# Antibody variants against a bacterial DUF5615 domain-containing protein

Our target was a bacterial DUF5615 domain-containing protein, taken as this sequence: MTRLLLDQGLPRSTARLLAAAGWDVAHVGDIGLSRAEDLQILEHAREQGRTCVTLDADFHALLATSEAKSPSAIRIRREGLNGKAISDLLLKVWPDIESAVNEGALVTITARSVRVRALPVTTKKT

The starting antibody Fv had a heavy chain (HC) and a light chain (LC), each numbered sequentially: VH: QVQLVQSGAEVKKPGASVKVSCKAFGYTFTEYLIHWVRQAPGQGLEWVGWISQETGNTNYAQKFQGRVTMTRDTSISTAYMELSRLRSDDTAVYYCARTFKGAGQMQIWGQGTMVTVSS VL: DIQMTQSPSSVSASVGDRVTIACRASESINDELNWYQQRPGKAPQLLIYAADTLQSGVPSRFSGSGSGTDFTLTINSLQPEDFATYYCQQEHSDRYTFGGGTKLEIK

Here is the predicted structure of the unmutated complex.
């Protein structure tokens, strides 16, 4: 079962449409976290086994610098999309990223590409 | 049978407070938000706010900031809305409503509680 | 808070008519617009979400359209059970708002 947590930047309609497609999707505004800090949102997602979805770079930066193993995060770097377009985008790319997301990944979706980095993002040498 | 059952009608004087309860049946209370919506006689719907049953976090319409307090008691699956410094234009039916799972749209509504504010 | 303006405030129509109700937001709300139906003496029920998507169980004679600030609910071939008040409601903001309502009456 696909389980997502959408941050404040995403339309609530995206959550509604993905839920209608059978996904388990929460929007931070629907669970009382609309004014929560990014770290709180990430911790909630980790506790609930949800993948975060965002429009900006903050989750990716926090997860990389903390060398966290979870949650997975998806950043959408496409402008001008309404809630339906974002829902359609996620449904379309999901088969390509699902395995990586289930194992812990940072995903970045642009107009031209889908990039995947495994978590944890390490800076240490051995 | 998912159901929300609200407390009974209240008659109050201006300046008083009212606390309306909303007891939930047939579902896991903490998995959903509860919205409060009011409707004055012959008037439209007016959103008052929501409360997260899991966290107790609230969000209120600007009009009600400072006068409304929403709380819950998860041990008895009950949400509450308290409105203070009542005025005659607070006379309305007050509804609690549960959302669809993981959503903000209101799916299941309580029967409504008439609150009458008069001298 | 985002203001939602509905027009008309009321409409009289006959069974079989096509009825159109407008809803305008004070700022862009993307496609985050819900429509509710409230029959006399009943609780509101969700008809349409995401501006144009019918809730499960809603007859296909209902349709929604619009994005940004201007939205429309259309009822094709009006039925007796459609006499109700219709509300738009935005969920773009954390502070939801309803339109003023449109009362649909039978001639």
């Amino acid at each position: 079962m696909t389980r997502l947590l959408l941050d404040q930047g995403l339309p609530r309609s995206t959550a509604r449409l993905l839920a209608a497609a059978g996904w388990d999707v929460a929007h931070v505004g629907d669970i009382g976290l609309s004014r929560a800090e990014d770290l709180q949102i990430l911790e909630h997602a980790r506790e609930q086994g949800r993948t975060c979805v965002t429009l900006d770079a903050d989750f990716h930066a926090l997860l990389a610098t903390s060398e966290a193993k979870s949650p997975s995060a998806i950043r959408i770097r496409r402008e001008g999309l309404n809630g339906k377009a974002i829902s359609d985008l996620l449904l379309k790319v999901w088969p390509d990223i699902e395995s990586a997301v289930n194992e812990g990944a940072l995903v970045t979706i642009t107009a031209r590409s889908v990039r995947v980095r495994a978590l944890p993002v390490t800076t240490k040498k051995t | 049978q998912v159901q929300l059952v609200q407390s009974g009608a209240e008659v109050k004087k201006p300046g008083a407070s009212v606390k309306v309860s909303c007891k939930a049946f047939g579902y896991t209370f903490t998995e959903y938000l509860i919205h409060w919506v009011r409707q004055a006689p012959g008037q439209g719907l007016e959103w008052v706010g929501w409360i997260s049953q899991e966290t107790g976090n609230t969000n209120y319409a600007q009009k009600f900031q400072g006068r409304v307090t929403m709380t819950r008691d998860t041990s008895i699956s009950t949400a509450y809305m308290e409105l203070s410094r009542l005025r005659s234009d607070d006379t309305a039916v007050y509804y609690c409503a549960r959302t669809f799972k993981g959503a903000g749209q209101m799916q299941i509504w309580g029967q409504g509680t008439m609150v009458t504010v008069s001298s | 808070d985002i203001q939602m303006t509905q027009s008309p405030s009321s409409v009289s129509a006959s069974v079989g008519d096509r009825v159109t109700i407008a809803c305008r937001a004070s700022e862009s709300i993307n496609d985050e617009l819900n429509w509710y139906q409230q029959r006399p003496g009943k609780a509101p029920q969700l008809l349409i979400y995401a501006a144009d998507t019918l809730q499960s169980g809603v007859p296909s004679r209902f349709s929604g359209s619009g994005s940004g600030t201007d939205f429309t609910l259309t009822i094709n071939s009006l039925q007796p059970e459609d006499f109700a008040t219709y509300y738009c409601q935005q969920e773009h903001s954390d502070r939801y708002t309803f339109g003023g309502g449109t009362k649909l009456e039978i001639k």

None of these antibodies was made or assayed, so every structure and every effect on binding is a prediction.

## 1. HC Ala103 and Gln105

Let's begin in CDR-H3, where changing HC alanine 103 to phenylalanine and HC glutamine 105 to isoleucine gave a candidate that ranked far worse than the start, our first baseline. Both original residues had rested against the target's Arg16, and Gln105 had also hydrogen-bonded to it. Afterward, the antibody could not be placed reliably. Crowding around that arginine was plausible, but neither replacement could be blamed alone, and both were dropped.

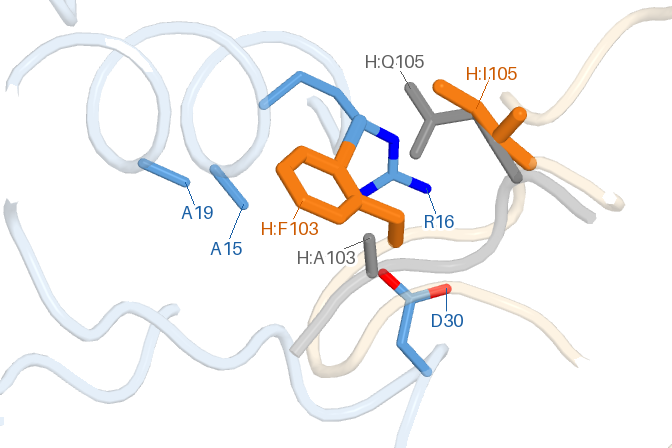
HC alanine 103 to phenylalanine and glutamine 105 to isoleucine near target Arg16 and Ala19, with old side chains gray, new ones orange and target residues blue. Throughout, dashed lines are the polar contacts of just the one model drawn; some don't hold up in repeat predictions, and the text doesn't count them.

## 2. LC Glu91

In CDR-L3, LC glutamate 91 to tryptophan was predicted to weaken binding greatly. Consider what the glutamate had been doing: it formed a salt bridge with target Arg16, lay against target Arg12 and hydrogen-bonded to Arg12 through its own backbone. Tryptophan yielded no dependable model of the complex. A bulky, neutral ring probably made a poor substitute for an acid beside two arginines, and Glu91 stayed.

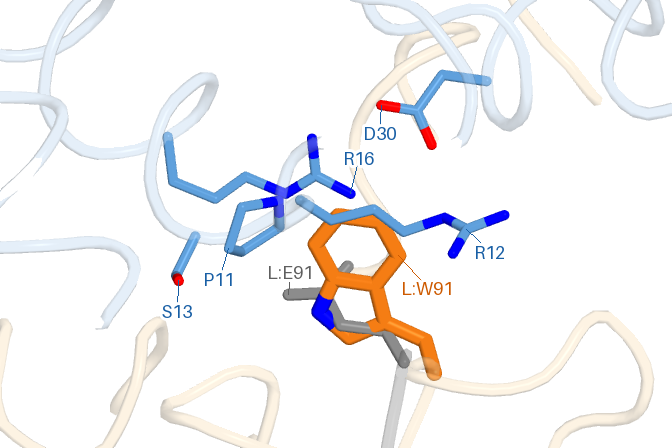
LC glutamate 91 to tryptophan, overlaid on the baseline's pose, with target Arg12, Arg16 and Asp30.

## 3. HC Gln105

With HC glutamine 105 to threonine, the candidate ranked worse and was set aside. Threonine still touched target Arg16 and still hydrogen-bonded to it. Elsewhere, HC Phe100 met that arginine, HC Lys101 gained a salt bridge to target Asp24, and LC Arg95 no longer sat near the like charge of target Arg35. All of that sounded favorable, so the contacts did not explain the result.

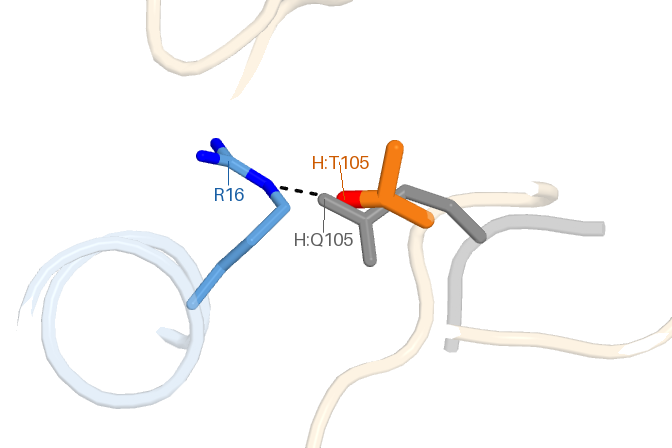
HC glutamine 105 to threonine beside target Arg16.

## 4. HC Leu33

Over in CDR-H1, HC leucine 33 to tyrosine ranked far worse. Leucine had nestled against the target's Asp30 and Ile31, both in a helix, whereas tyrosine left the binding arrangement uncertain. One reading was that the longer, rigid side chain had too little room there. The baseline kept its leucine.

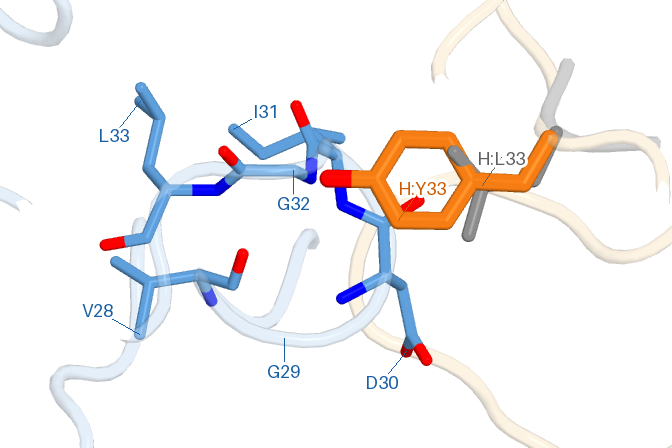
HC leucine 33 to tyrosine, overlaid on the baseline's pose, with target Asp30, Ile31 and Gly32.

## 5. HC Ala103 and LC Glu32

Together, HC alanine 103 to glycine and LC glutamate 32 to aspartate were predicted to strengthen binding, and this candidate became the baseline. Glycine gave up most of alanine's contact with target Arg16, while the neighboring HC Gly102 gained a backbone hydrogen bond to it.

Now turn to CDR-L1. Glu32 had touched target Pro11 and hydrogen-bonded to the backbone of target Arg12. Aspartate kept both interactions, settled against Arg12 and added hydrogen bonds to the backbone and side chain of target Ser13. LC Asn30 also reached Pro11. The first turn of a helix offers free backbone NH groups, and the shorter acid may have met them more neatly, though the two replacements shared the credit.

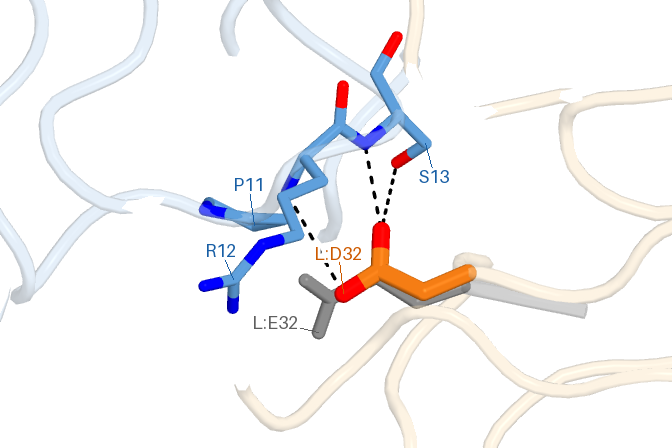
LC glutamate 32 to aspartate with target Pro11, Arg12 and Ser13.

## 6. HC Asn57 and LC Glu91

Pairing HC asparagine 57 to tyrosine with LC glutamate 91 to tryptophan produced a candidate that ranked far worse. In the baseline, Asn57 of CDR-H2 had hydrogen-bonded to the backbone of target Ile31, and Glu91 had engaged target Arg12 and Arg16. No trustworthy complex emerged, and neither replacement was kept. Because Trp91 alone had already caused a large drop, we learned little about the tyrosine.

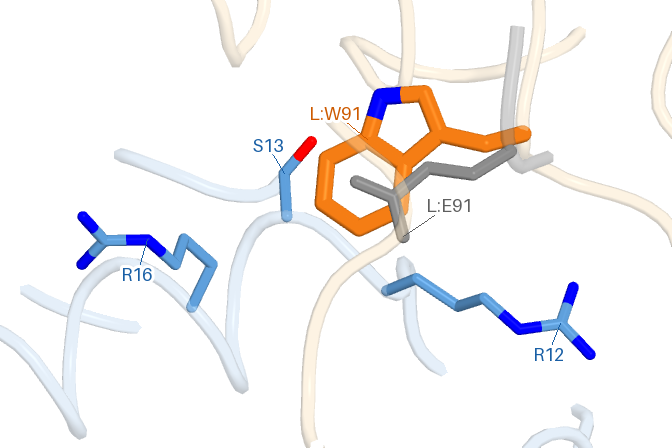
LC glutamate 91 to tryptophan with target Arg12, Ser13 and Arg16.

## 7. HC Glu54 and LC Asp32

HC glutamate 54 to serine, combined with LC aspartate 32 to glutamate, was predicted to weaken binding, so the baseline stood. Glu54 in CDR-H2 had only grazed target Gln48, and serine found no consistent partner. Restoring LC Glu32 cost the hydrogen bonds to target Ser13 and the close fit against target Arg12. That mirrored candidate 5 and pointed toward position 32, although neither comparison isolated it.

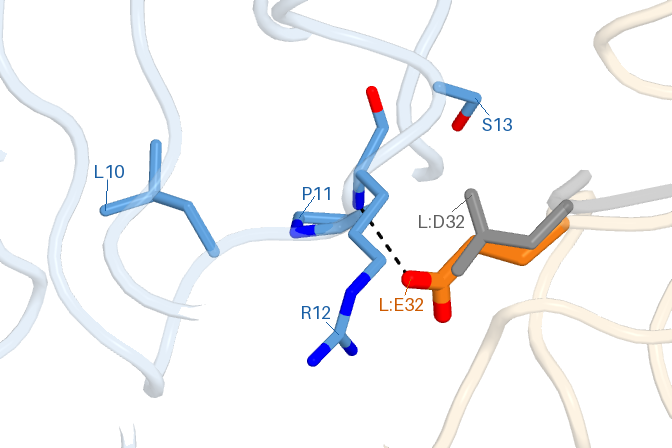
LC aspartate 32 to glutamate with target Pro11, Arg12 and Ser13.

## 8. HC Gln105

Back in CDR-H3, HC glutamine 105 to leucine ranked better and was carried forward. Leucine stayed against target Arg16 but could not make glutamine's hydrogen bond, and the bond from HC Gly102 to that arginine disappeared too. Remember, though, that arginine has a hydrocarbon stalk beneath its charged tip. Leucine may have fitted that surface well enough to outweigh the losses, in a way the shorter, beta-branched threonine could not.

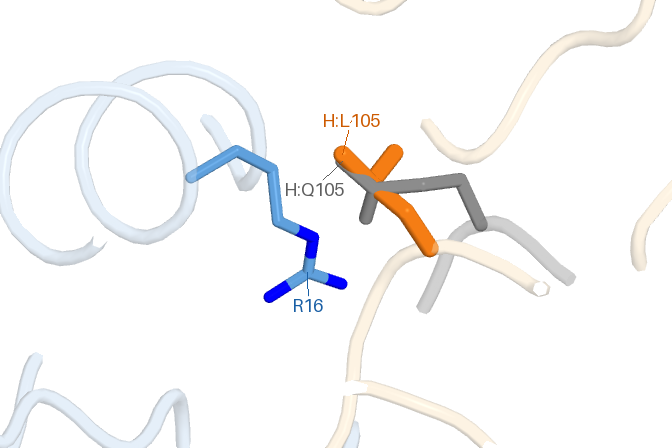
HC glutamine 105 to leucine beside target Arg16.

## 9. LC Glu91

Shortening LC glutamate 91 to aspartate was predicted to weaken binding. Aspartate preserved the contacts with target Arg12 and even the salt bridge to target Arg16, but it no longer lay snugly against Arg16. Charge alone was apparently insufficient, and glutamate's extra methylene seemed to supply useful reach. The baseline retained Glu91.

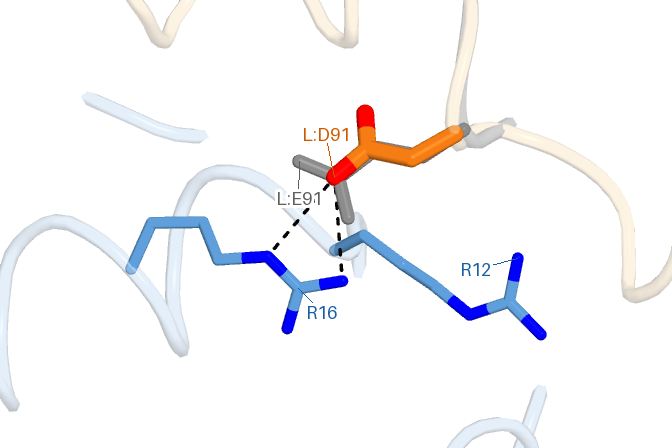
LC glutamate 91 to aspartate with target Arg12 and Arg16.

## 10. LC Asp32

The candidate carrying LC aspartate 32 to leucine ranked far worse and was discarded. Aspartate had hydrogen-bonded to the target's backbone at Arg12 and Ser13, and to the Ser13 side chain. With leucine, the antibody had no reliable placement. The two side chains are similar in shape, but leucine cannot accept hydrogen bonds, so it probably left those polar groups without a partner.

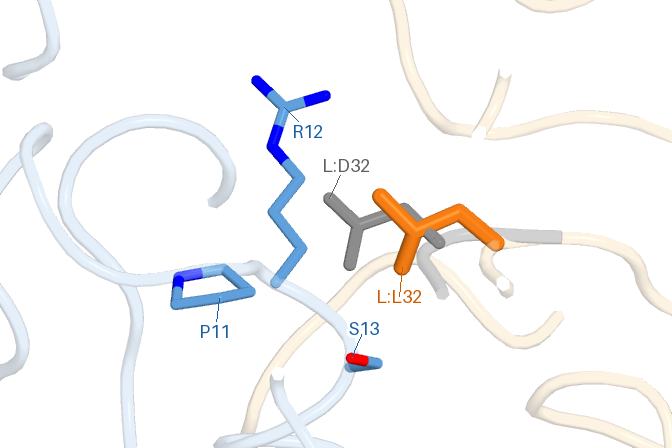
LC aspartate 32 to leucine with target Pro11, Arg12 and Ser13.

## 11. LC Asp52 and Glu91

Next came LC aspartate 52 to tyrosine with LC glutamate 91 to glutamine, which ranked worse. Position 52 in CDR-L2 remained peripheral, brushing target Lys84 before and target Asn82 after. Gln91 made a hydrogen bond to target Arg16 in place of the salt bridge and lost the contacts with target Arg12.

Elsewhere, HC Trp50 reached target Ile31 and LC Tyr96 hydrogen-bonded to target Asp30, while LC Asn30 lost a bond to the backbone of target Gly83. The missing charge at 91 was the likeliest cause, though it was not tested separately. Both replacements were dropped.

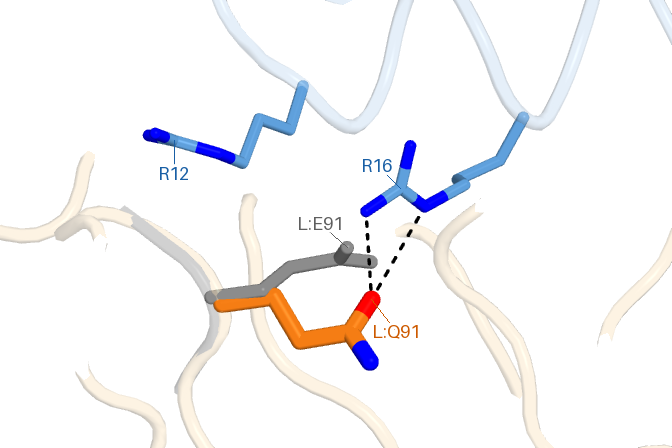
LC glutamate 91 to glutamine with target Arg12 and Arg16.

## 12. HC Leu105

Enlarging HC leucine 105 to tryptophan was predicted to weaken binding, and leucine stayed. The ring leaned on target Arg16, as leucine had. Meanwhile, LC Asp31 traded its hydrogen bond with target Ser13 for one with target Asn82. The added bulk found no new partner and may have disturbed the fit elsewhere.

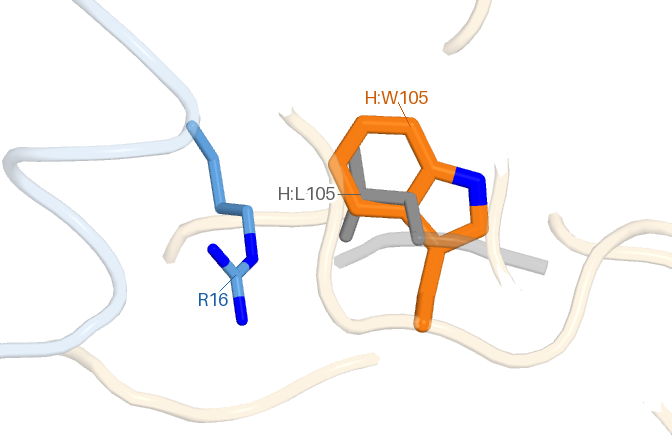
HC leucine 105 to tryptophan beside target Arg16.

## 13. LC Ser93 and Asp94

Here two CDR-L3 neighbors swapped identities, LC serine 93 to aspartate and LC aspartate 94 to serine, and the candidate ranked far worse. Asp94 had formed a salt bridge with target Arg12 and a hydrogen bond with target Ser34, but serine scarcely reached either. Asp93 only skimmed Arg12, like the serine before it, and the antibody shifted on the target. Net charge was unchanged, which suggested that the acid's exact location mattered. The swap was not kept.

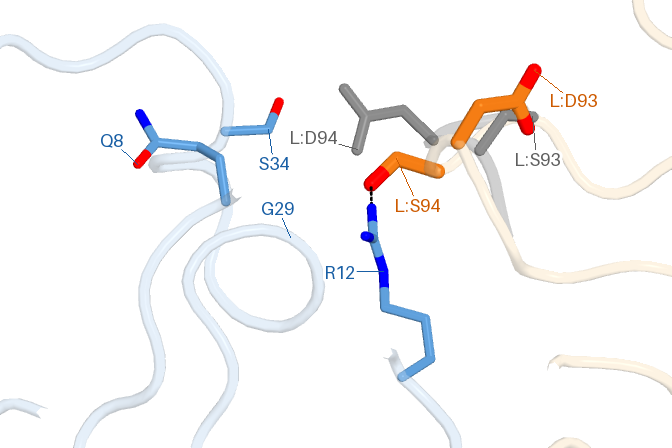
LC serine 93 to aspartate and aspartate 94 to serine with target Arg12 and Ser34.

## 14. LC Asn30

In CDR-L1, LC asparagine 30 to serine was predicted to strengthen binding and entered the baseline. Asparagine had touched target Pro11 and Asn82 and hydrogen-bonded to the backbone of target Gly83. Serine kept only the Pro11 contact. Perhaps a smaller side chain let the loop sit more comfortably, but the contacts themselves did not account for the gain.

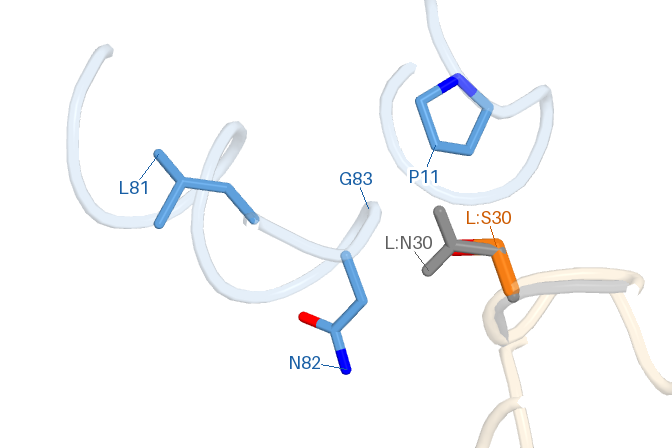
LC asparagine 30 to serine with target Pro11, Asn82 and Gly83.

## 15. HC Gly103

Changing HC glycine 103 to glutamine left the ranking about the same. In this baseline, glycine's backbone had hydrogen-bonded to target Arg16, whereas glutamine rested against target Ala19, a turn farther along the helix. One interaction may have offset the other, and glycine remained.

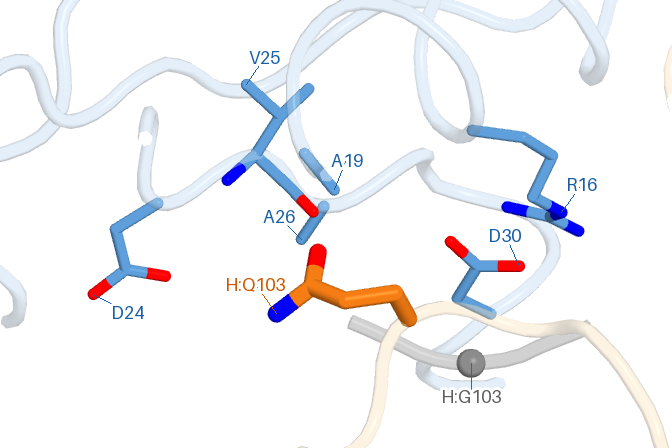
HC glycine 103 to glutamine with target Arg16 and Ala19.

## What this target wants from a binder

The best design overall was candidate 14, which ranked far better than the start and had a confidently modelled interface. It carried HC alanine 103 to glycine, HC glutamine 105 to leucine, LC asparagine 30 to serine and LC glutamate 32 to aspartate.

Its sequence was: VH: QVQLVQSGAEVKKPGASVKVSCKAFGYTFTEYLIHWVRQAPGQGLEWVGWISQETGNTNYAQKFQGRVTMTRDTSISTAYMELSRLRSDDTAVYYCARTFKGGGLMQIWGQGTMVTVSS VL: DIQMTQSPSSVSASVGDRVTIACRASESISDDLNWYQQRPGKAPQLLIYAADTLQSGVPSRFSGSGSGTDFTLTINSLQPEDFATYYCQQEHSDRYTFGGGTKLEIK

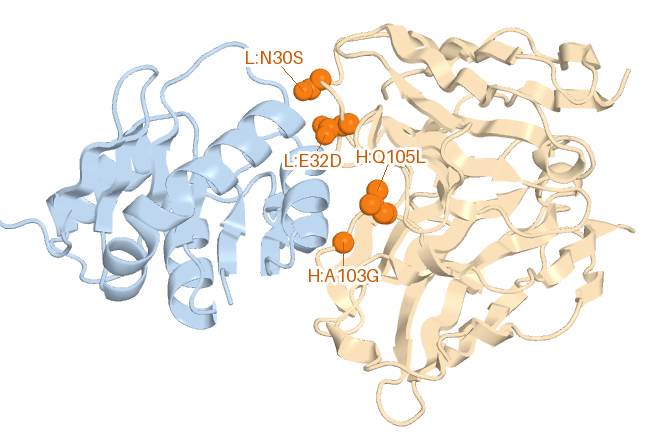
The whole final complex, with the target pale blue, the antibody pale orange and side chains that differ from the start as orange spheres.

So what should you take away? Above all, the predictions favored precisely placed acids around the target's Arg12, Ser13 and Arg16. That meant a short aspartate at LC 32 for the start of the helix, a longer glutamate at LC 91 for both arginines, and an aspartate at LC 94 for Arg12 and Ser34. LC Asp31, never varied, linked target Ser13 to the target backbone at Gly83 and Lys84.

Around that polar center, they favored moderate size: leucine at HC 105 against target Arg16, leucine at HC 33 against target Asp30, and a small serine at LC 30 beside target Pro11. HC 103 accepted glycine or glutamine about equally.

They disfavored removing or relocating the key acids, shortening LC Glu91, placing threonine at HC 105, and introducing large aromatic rings at LC 91, HC 33 or HC 105. Extra contacts alone did not reliably mean stronger predicted binding.